Designing a nanobody against a Paenibacillus DUF4367 protein

The target is a DUF4367 domain-containing protein from Paenibacillus, and the sequence used here may be a single domain of it. The binding site spans a helix, neighbouring loops and parts of several strands.

Target sequence: MLVSPGIKEYSSLQELVAGIGFEVTDIGGIPFEVEDTSYFSIGVETAQIRYSGANNSLTFRISPGTNDNSGNYEEYGDANIIQIGNEQATIKGNQGKYELAIWNSQGFSYSLSLKKGVSEEELLSMIKSVR

Starting nanobody (VHH): QVQLVESGGGLVQPRGSLRLSCAASGFTFSRFKMSWYRQAPGKEREMVSTILPRDGSTNYSDSVKGRFTISRDNAKNTVYLHMNSLKPEDTAVYYCNAGPGENGPWGQGTQVTVSS

Backbone model:
């Protein structure tokens, strides 16, 4: 028995919010030129925004609850926990370039995944842009 | 645990008014879309009104536009439905919902009866 999650694309952030039924905001501080932004829901609980550029892309996910929503189980050479106010983010990557961030805030689970790693400072800036 | 509790239903004469309330707990109320649905006997549950998080944009079914007003108070974790110019056709159990509708949590409902 297989259950496939439904993936639905939306024409705008506002349409995604209306469809998924909870607040979703765009990410700030993206350290590459964004050429395309697309909005999705995955199943009934996960909002996804994908930011694509010429040489990198960023997948941002938001879900209610505390479960890791990234879908990324890869092993990384660097894994750190960083403090953001009263909350913590797990960041993962290799040799000072980070490709994954996972954190919880105010009853929601968040993840950022990048095709190419970015500096800790760049990753932190993006995490802080999300309320 | 998530809880939605509707109140304010009752018996009212045509052209009368009622205010329904839905008290919410167990989740971050201000970040969710809140909705009212209703179900009349023998009919399918239908959307009445929605109110989005953040910008508070509202939507109404055609059958209630101009007569009903949805609002929310994030400080009290409460969503309201102000019903004016009530008609016998508005008789139904009214349900509060959080999230995307059929997949989000539901309250137990409150009966509104408009006498003819």
């Amino acid at each position: 028995m297989l259950v496939s999650p439904g993936i639905k694309e939306y024409s705008s952030l506002q349409e995604l919010v209306a469809g998924i039924g909870f607040e979703v905001t765009d990410i700030g501080g993206i350290p590459f030129e964004v050429e395309d932004t697309s909005y999705f829901s995955i199943g009934v609980e996960t909002a996804q925004i994908r930011y694509s550029g010429a040489n990198n892309s960023l997948t941002f996910r938001i879900s209610p609850g505390t479960n890791d929503n990234s879908g990324n189980y890869e092993e990384y050479g660097d894994a750190n926990i960083i403090q953001i106010g009263n909350e913590q983010a797990t960041i993962k990557g290799n040799q000072g370039k980070y490709e994954l961030a996972i954190w919880n805030s105010q009853g929601f689970s968040y993840s950022l995944s990048l095709k190419k790693g970015v500096s800790e400072e760049e990753l932190l800036s993006m995490i802080k842009s999300v309320r | 645990q998530v809880q939605l509790v509707e109140s304010g239903g009752g018996l009212v004469q045509p052209r009368g008014s009622l205010r329904l309330s839905c008290a919410a707990s167990g989740f971050t109320f201000s970040r969710f879309k809140m909705s009212w649905y209703r179900q009349a006997p023998g009919k399918e549950r239908e959307m009445v009104s929605t109110i989005l998080p953040r910008d508070g944009s509202t939507n109404y079914s055609d059958s209630v536009k101009g007569r009903f007003t949805i609002s929310r108070d994030n400080a009290k974790n409460t969503v309201y439905l102000h019903m004016n110019s009530l008609k016998p056709e508005d008789t139904a159990v009214y349900y509060c919902n959080a999230g995307p509708g059929e997949n989000g949590p539901w309250g137990q409902g409150t009966q509104v009866t408009v006498s003819s």

Residues are numbered sequentially along each chain, with no antibody numbering scheme. All structures and outcomes come from computer prediction and scoring, and none from laboratory measurement. Each mutant is compared with the template, meaning the best design so far.

Problem: How does P100W, which puts a large aromatic side chain in the binder's CDR3, compare with the starting design?

Solution: It scores far below it. Pro100 only grazes target Gly19, Ile20, Gly21 and Val44, and with tryptophan the binder cannot be placed reliably. The indole is probably too bulky for this spot.

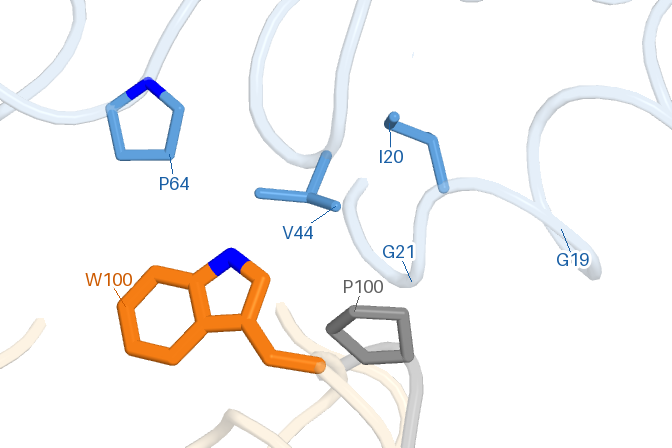
P100W is laid onto the earlier design's pose near target Gly19, Ile20, Gly21 and Val44, with the old side chain gray, the new one orange and target residues blue. The close-ups each come from a single predicted structure, whose polar contacts are dashed; the text counts only contacts that most of the models share.

Problem: What happens when R31F replaces a positive charge in CDR1 with a phenyl ring?

Solution: The mutant is inferior by the score. Arg31 forms a salt bridge and a backbone-to-backbone hydrogen bond with target Glu23, rests against Phe108 and hydrogen-bonds to Tyr110. The mutant's pose is uncertain, plausibly because phenylalanine can supply neither the charge nor the side-chain hydrogen bond.

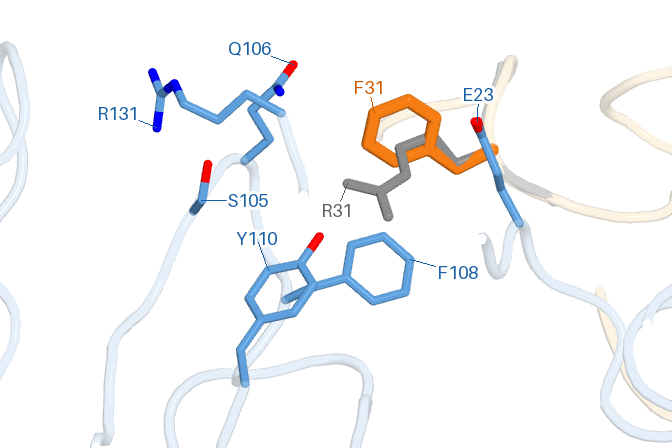
R31F is shown with target Glu23, Gln106, Phe108 and Tyr110.

Problem: K33A trims a CDR1 lysine to a methyl group. What is the effect?

Solution: The score falls far below the template's. Lys33 hydrogen-bonds to the backbone of target Ala18, and both lies against Gly21 and pairs with its backbone. Alanine yields no dependable pose, which suggests that the long, amine-tipped side chain helps anchor the binder at the end of the target helix.

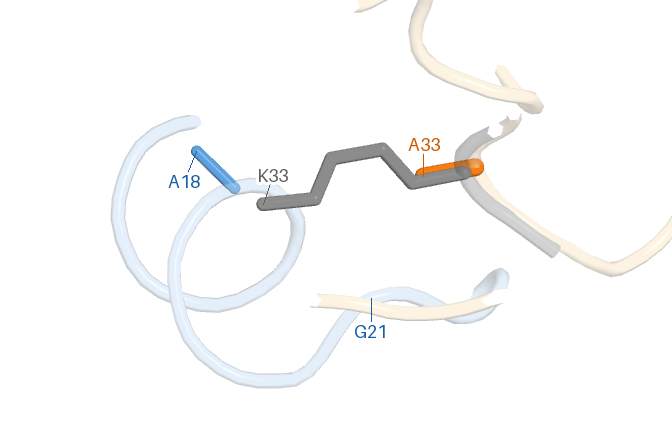
K33A is shown with target Ala18 and Gly21.

Problem: How does the design fare with F32N, a smaller, polar residue in CDR1?

Solution: It is far inferior by the score. Phe32 sits against a hydrophobic patch formed by target Phe22, Pro64 and Phe108. An amide is a poor match for such a surface, which may be why the prediction no longer settles on a binding mode.

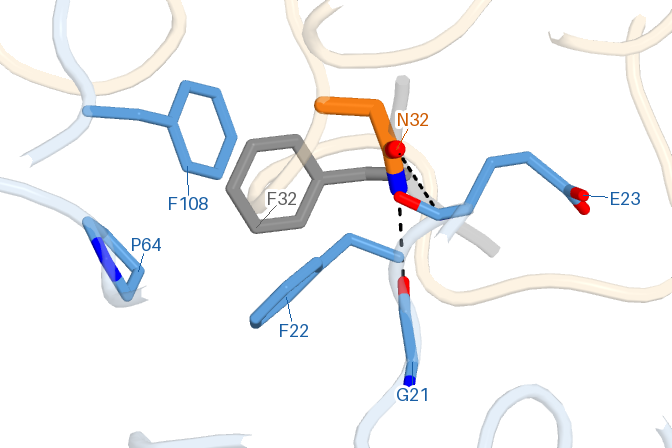
F32N is shown with target Phe22, Pro64 and Phe108.

Problem: What does P100N, a small amide in CDR3, do to the score?

Solution: This mutant scores above the template and replaces it. Where proline only brushes the surface, Asn100 hydrogen-bonds to the backbone of target Val44. Taken with the tryptophan result, this points to a position suited to a compact polar group.

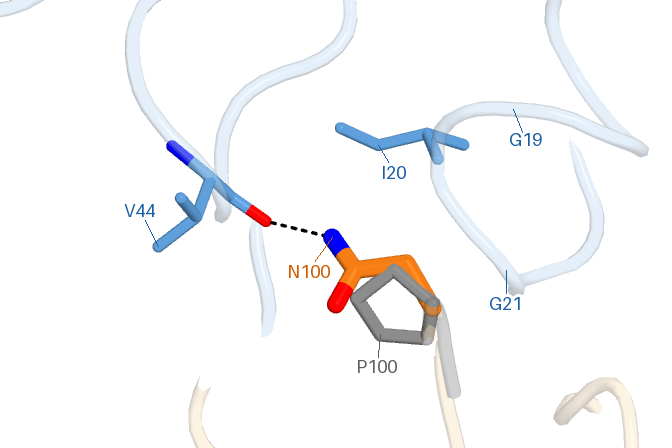
P100N is shown with target Gly19, Ile20, Gly21 and Val44.

Problem: T28Y exchanges a small hydroxyl residue in CDR1 for an aromatic one. Where does it rank?

Solution: It is superior by the score, so Tyr28 joins Asn100 in the template. Thr28 hydrogen-bonds to the backbone of target Gln106, whereas tyrosine lies across Gln106 and Gly107. Glycine leaves a loop's backbone exposed, and covering it with a flat ring seems worth more than the bond given up.

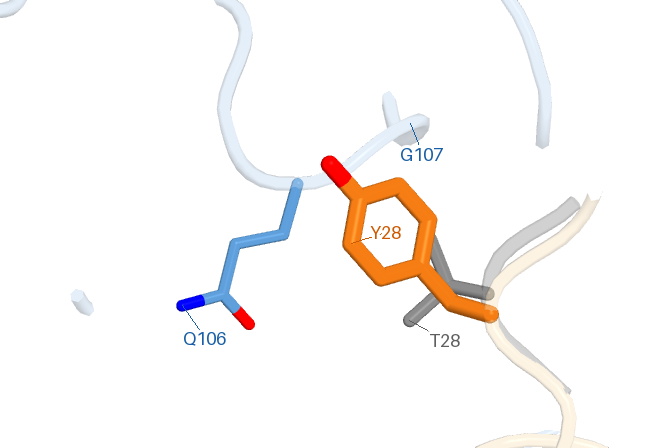
T28Y is shown with target Gln106 and Gly107.

Problem: What follows when R54L makes a charged CDR2 position hydrophobic?

Solution: The score is about level, and the template keeps arginine. In this template Arg54 only skims target Glu23 and Thr25, although it forms a salt bridge with Glu23 in the starting design. Leucine rests against Glu23, while binder Asp55 loses a hydrogen bond to target Gln14 and binder Glu102 loses its packing against target Val44. These differences may be minor or may cancel.

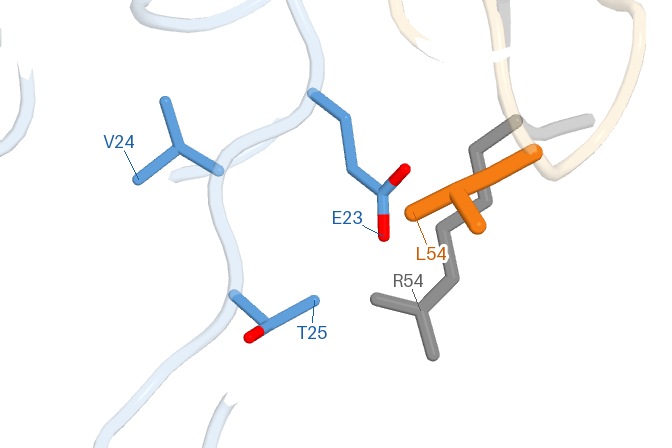
R54L is shown with target Glu23, Val24 and Thr25.

Problem: N103D adds a negative charge to CDR3 with little change in shape. How does it compare?

Solution: It scores below the template. Both residues make only glancing contact with target Val44. Binder Glu102 stops packing against Val44, but that also happens in R54L without penalty, so the contacts do not clearly explain the result.

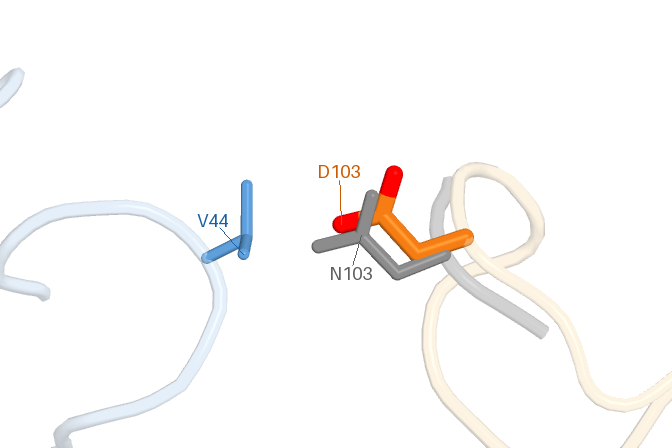
N103D is shown with target Val44.

Problem: What is the outcome of Y28N, a short amide in place of the CDR1 tyrosine?

Solution: By the score, the mutant is inferior. Asn28 hydrogen-bonds to the backbone of target Gln106, as threonine does, but gives up the ring's cover of Gln106 and Gly107. Binder Arg31 gains a bond to the target Glu23 backbone and binder Phe32 gains contact with target Pro64, apparently without making up the loss.

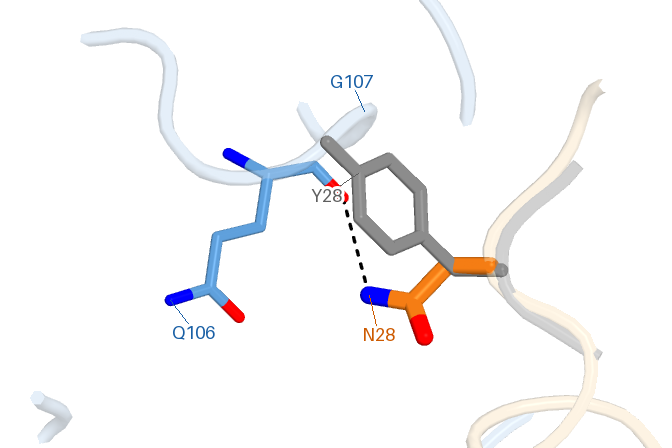
Y28N is shown with target Gln106 and Gly107.

Problem: How does the longer amide of Y28Q fare at the same position?

Solution: It too scores below the template. Gln28 bonds to the backbone of target Gln106 and leans on that residue, but lacks tyrosine's packing against Gly107. Threonine, asparagine and glutamine together suggest that broad coverage matters more here than a hydrogen bond.

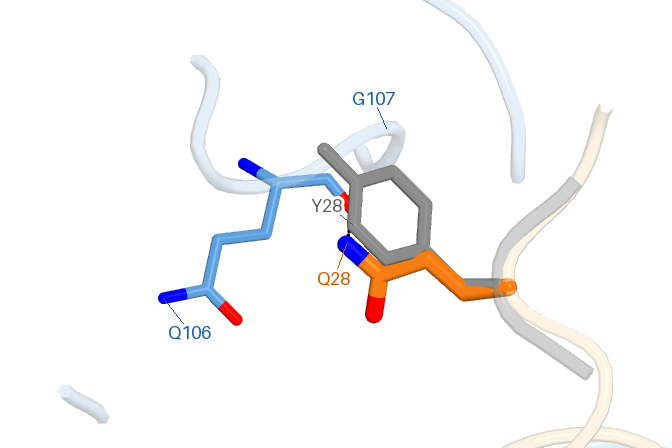
Y28Q is shown with target Gln106 and Gly107.

Problem: G99L puts a branched side chain where CDR3 has a glycine. What results?

Solution: The mutant ranks far below the template. Gly99 scarcely reaches target Gly21, and leucine makes only faint contact with Ile20 and Gly21. Meanwhile binder Asn100 loses its hydrogen bond to target Val44, and binder Glu102 its packing there. Glycine probably allows a loop shape that positions these neighbours.

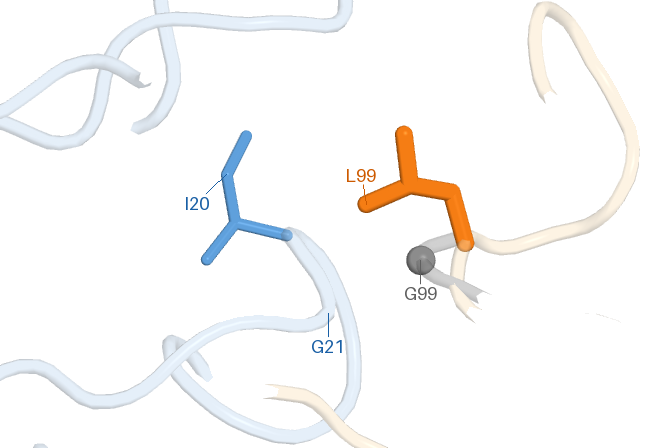
G99L is shown with target Ile20 and Gly21.

Problem: How does N103Y, which brings a phenol ring into CDR3, affect the design?

Solution: It is superior by the score, and Tyr103 is carried forward. Asparagine merely grazes target Val44, while tyrosine nestles against Ile20, Phe22, Val44 and Glu45 and hydrogen-bonds to the backbone of Ile20 and Gly21. Binder Asn100 also gains a bond to the target Gly19 backbone. A ring with a polar tip appears well matched to this mix of hydrophobic side chains and exposed backbone.

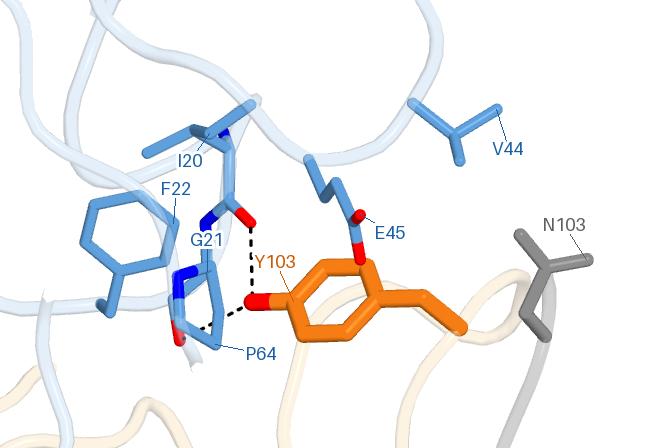
N103Y is shown with target Ile20, Gly21, Phe22, Val44 and Glu45.

Problem: What happens when E102P places a proline in CDR3?

Solution: The score drops far below the template's. Glu102 lies against target Val44, but proline keeps no consistent contact. Binder Asn100 also loses its bonds to the backbone of target Gly19 and Ile20, along with its packing against Ile20. Proline's restricted backbone may distort the loop, so the result need not reflect the lost charge.

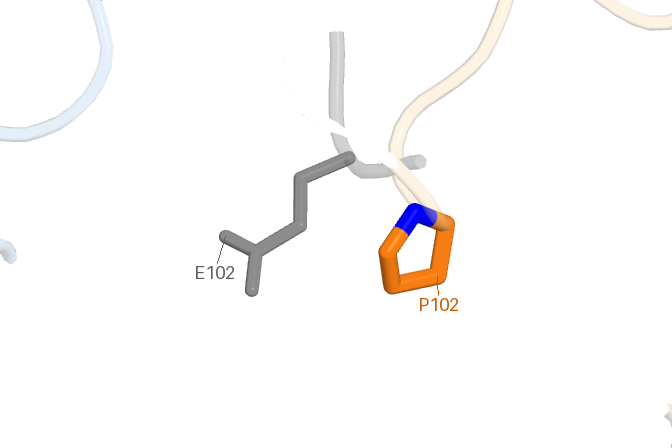
E102P is shown with the old binder laid onto the new pose and no target residue close enough to be drawn.

Problem: R31Y offers CDR1 both a ring and a hydroxyl. How does it compare with arginine?

Solution: It is far inferior by the score. Tyr31 keeps the backbone pairing with target Glu23 and the contact with Phe108, and adds a hydrogen bond and packing with Gln106. However, the salt bridge to Glu23 and the bond to Tyr110 disappear, and binder Pro53 no longer packs against target Phe22. The new contacts seem a poor substitute.

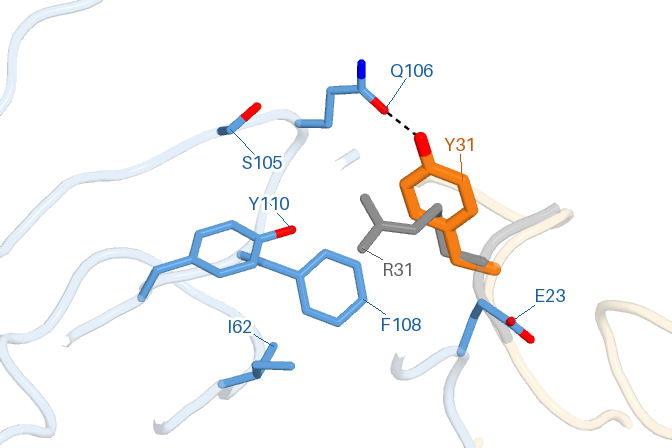
R31Y is shown with target Glu23, Gln106, Phe108 and Tyr110.

Problem: Where does Y103R, with a flexible, positive side chain in CDR3, rank?

Solution: It comes in below the template. Arg103 hydrogen-bonds to the backbone of target Ile20 and Val44 and still lies against Val44 and Glu45, but lacks tyrosine's packing with Ile20 and Phe22 and its bond to Gly21. Binder Asn100 loses its bond to target Ile20, though binder Phe32 gains contact with target Pro64. The ring probably fills this hydrophobic spot better.

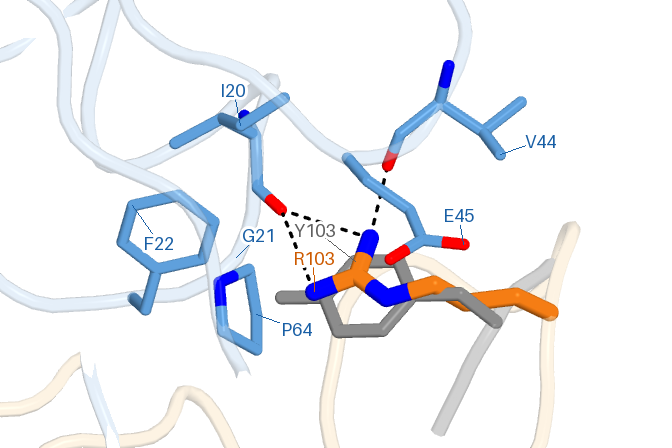
Y103R is shown with target Ile20, Phe22, Val44 and Glu45.

Problem: P53E swaps a CDR2 proline for an acidic residue. What is the effect?

Solution: The mutant scores far below the template. Pro53 fits against target Val17, Phe22 and Glu23, and with glutamate no trustworthy pose emerges. A negative charge is likely unwelcome beside hydrophobic residues and another glutamate, and the loop may also miss proline's rigidity.

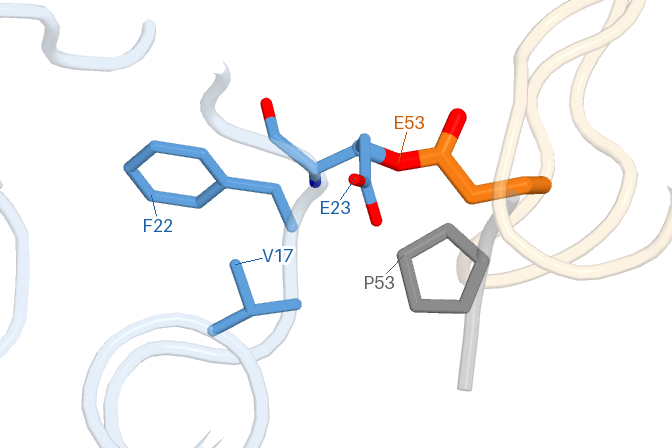
P53E is shown with target Val17, Phe22 and Glu23.

Problem: How does R31L, an aliphatic replacement in CDR1, fare?

Solution: By the score it is far inferior. Leu31 retains the backbone pairing with target Glu23 and touches Glu23, Gln106 and Phe108, but cannot make arginine's salt bridge or its bond to Tyr110. Elsewhere, binder Tyr28 loses its packing against target Gly107, and binder Asn100 and Tyr103 lose their bonds to target Gly19 and Gly21 respectively. Phenylalanine, tyrosine and leucine all lack arginine's charged tip, the likely common cause.

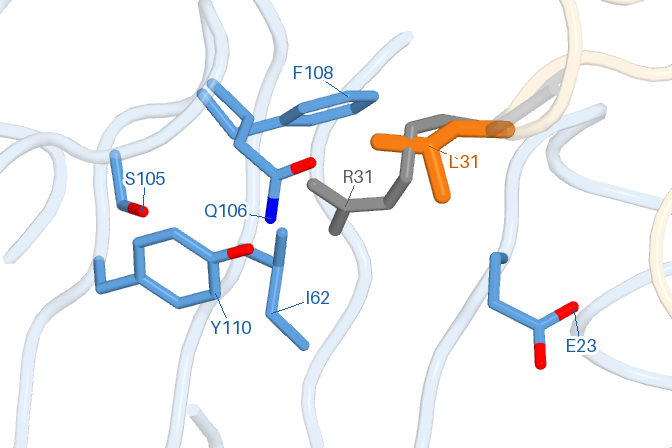
R31L is shown with target Glu23, Gln106, Phe108 and Tyr110.

The best design overall is T28Y+P100N+N103Y, which scores far above the start and has a confidently predicted interface.

Final sequence: QVQLVESGGGLVQPRGSLRLSCAASGFYFSRFKMSWYRQAPGKEREMVSTILPRDGSTNYSDSVKGRFTISRDNAKNTVYLHMNSLKPEDTAVYYCNAGNGEYGPWGQGTQVTVSS

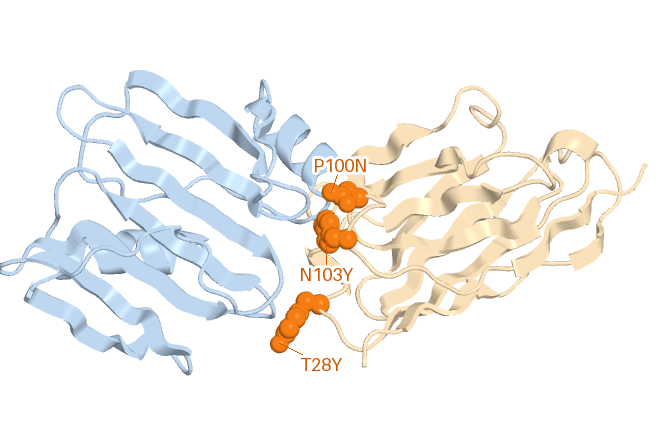
The whole final complex is shown with the target pale blue, the binder pale orange and the side chains of T28Y+P100N+N103Y as orange spheres.

The predictions favor a binder that combines hydrogen bonds to the target's backbone from Ala18 to Glu23 with cover for the hydrophobic surface nearby. In CDR1, that means a tyrosine ring at position 28 over target Gln106 and Gly107, arginine at 31 for target Glu23 and Tyr110, a hydrophobic ring at 32 against target Phe22 and Phe108, and lysine at 33 reaching target Ala18. In CDR2, they favor proline at 53, while 54 accepts arginine or leucine. In CDR3, they favor a compact amide at 100 and a tyrosine at 103 that both packs and hydrogen-bonds around target Ile20.

The predictions argue against uncharged replacements at binder position 31, amides at 28 or 32, truncation at 33, acidic residues at 53 or 103, and arginine in place of Tyr103. They also disfavor changes likely to crowd or reshape CDR3, namely bulk at 99 or 100 and proline at 102.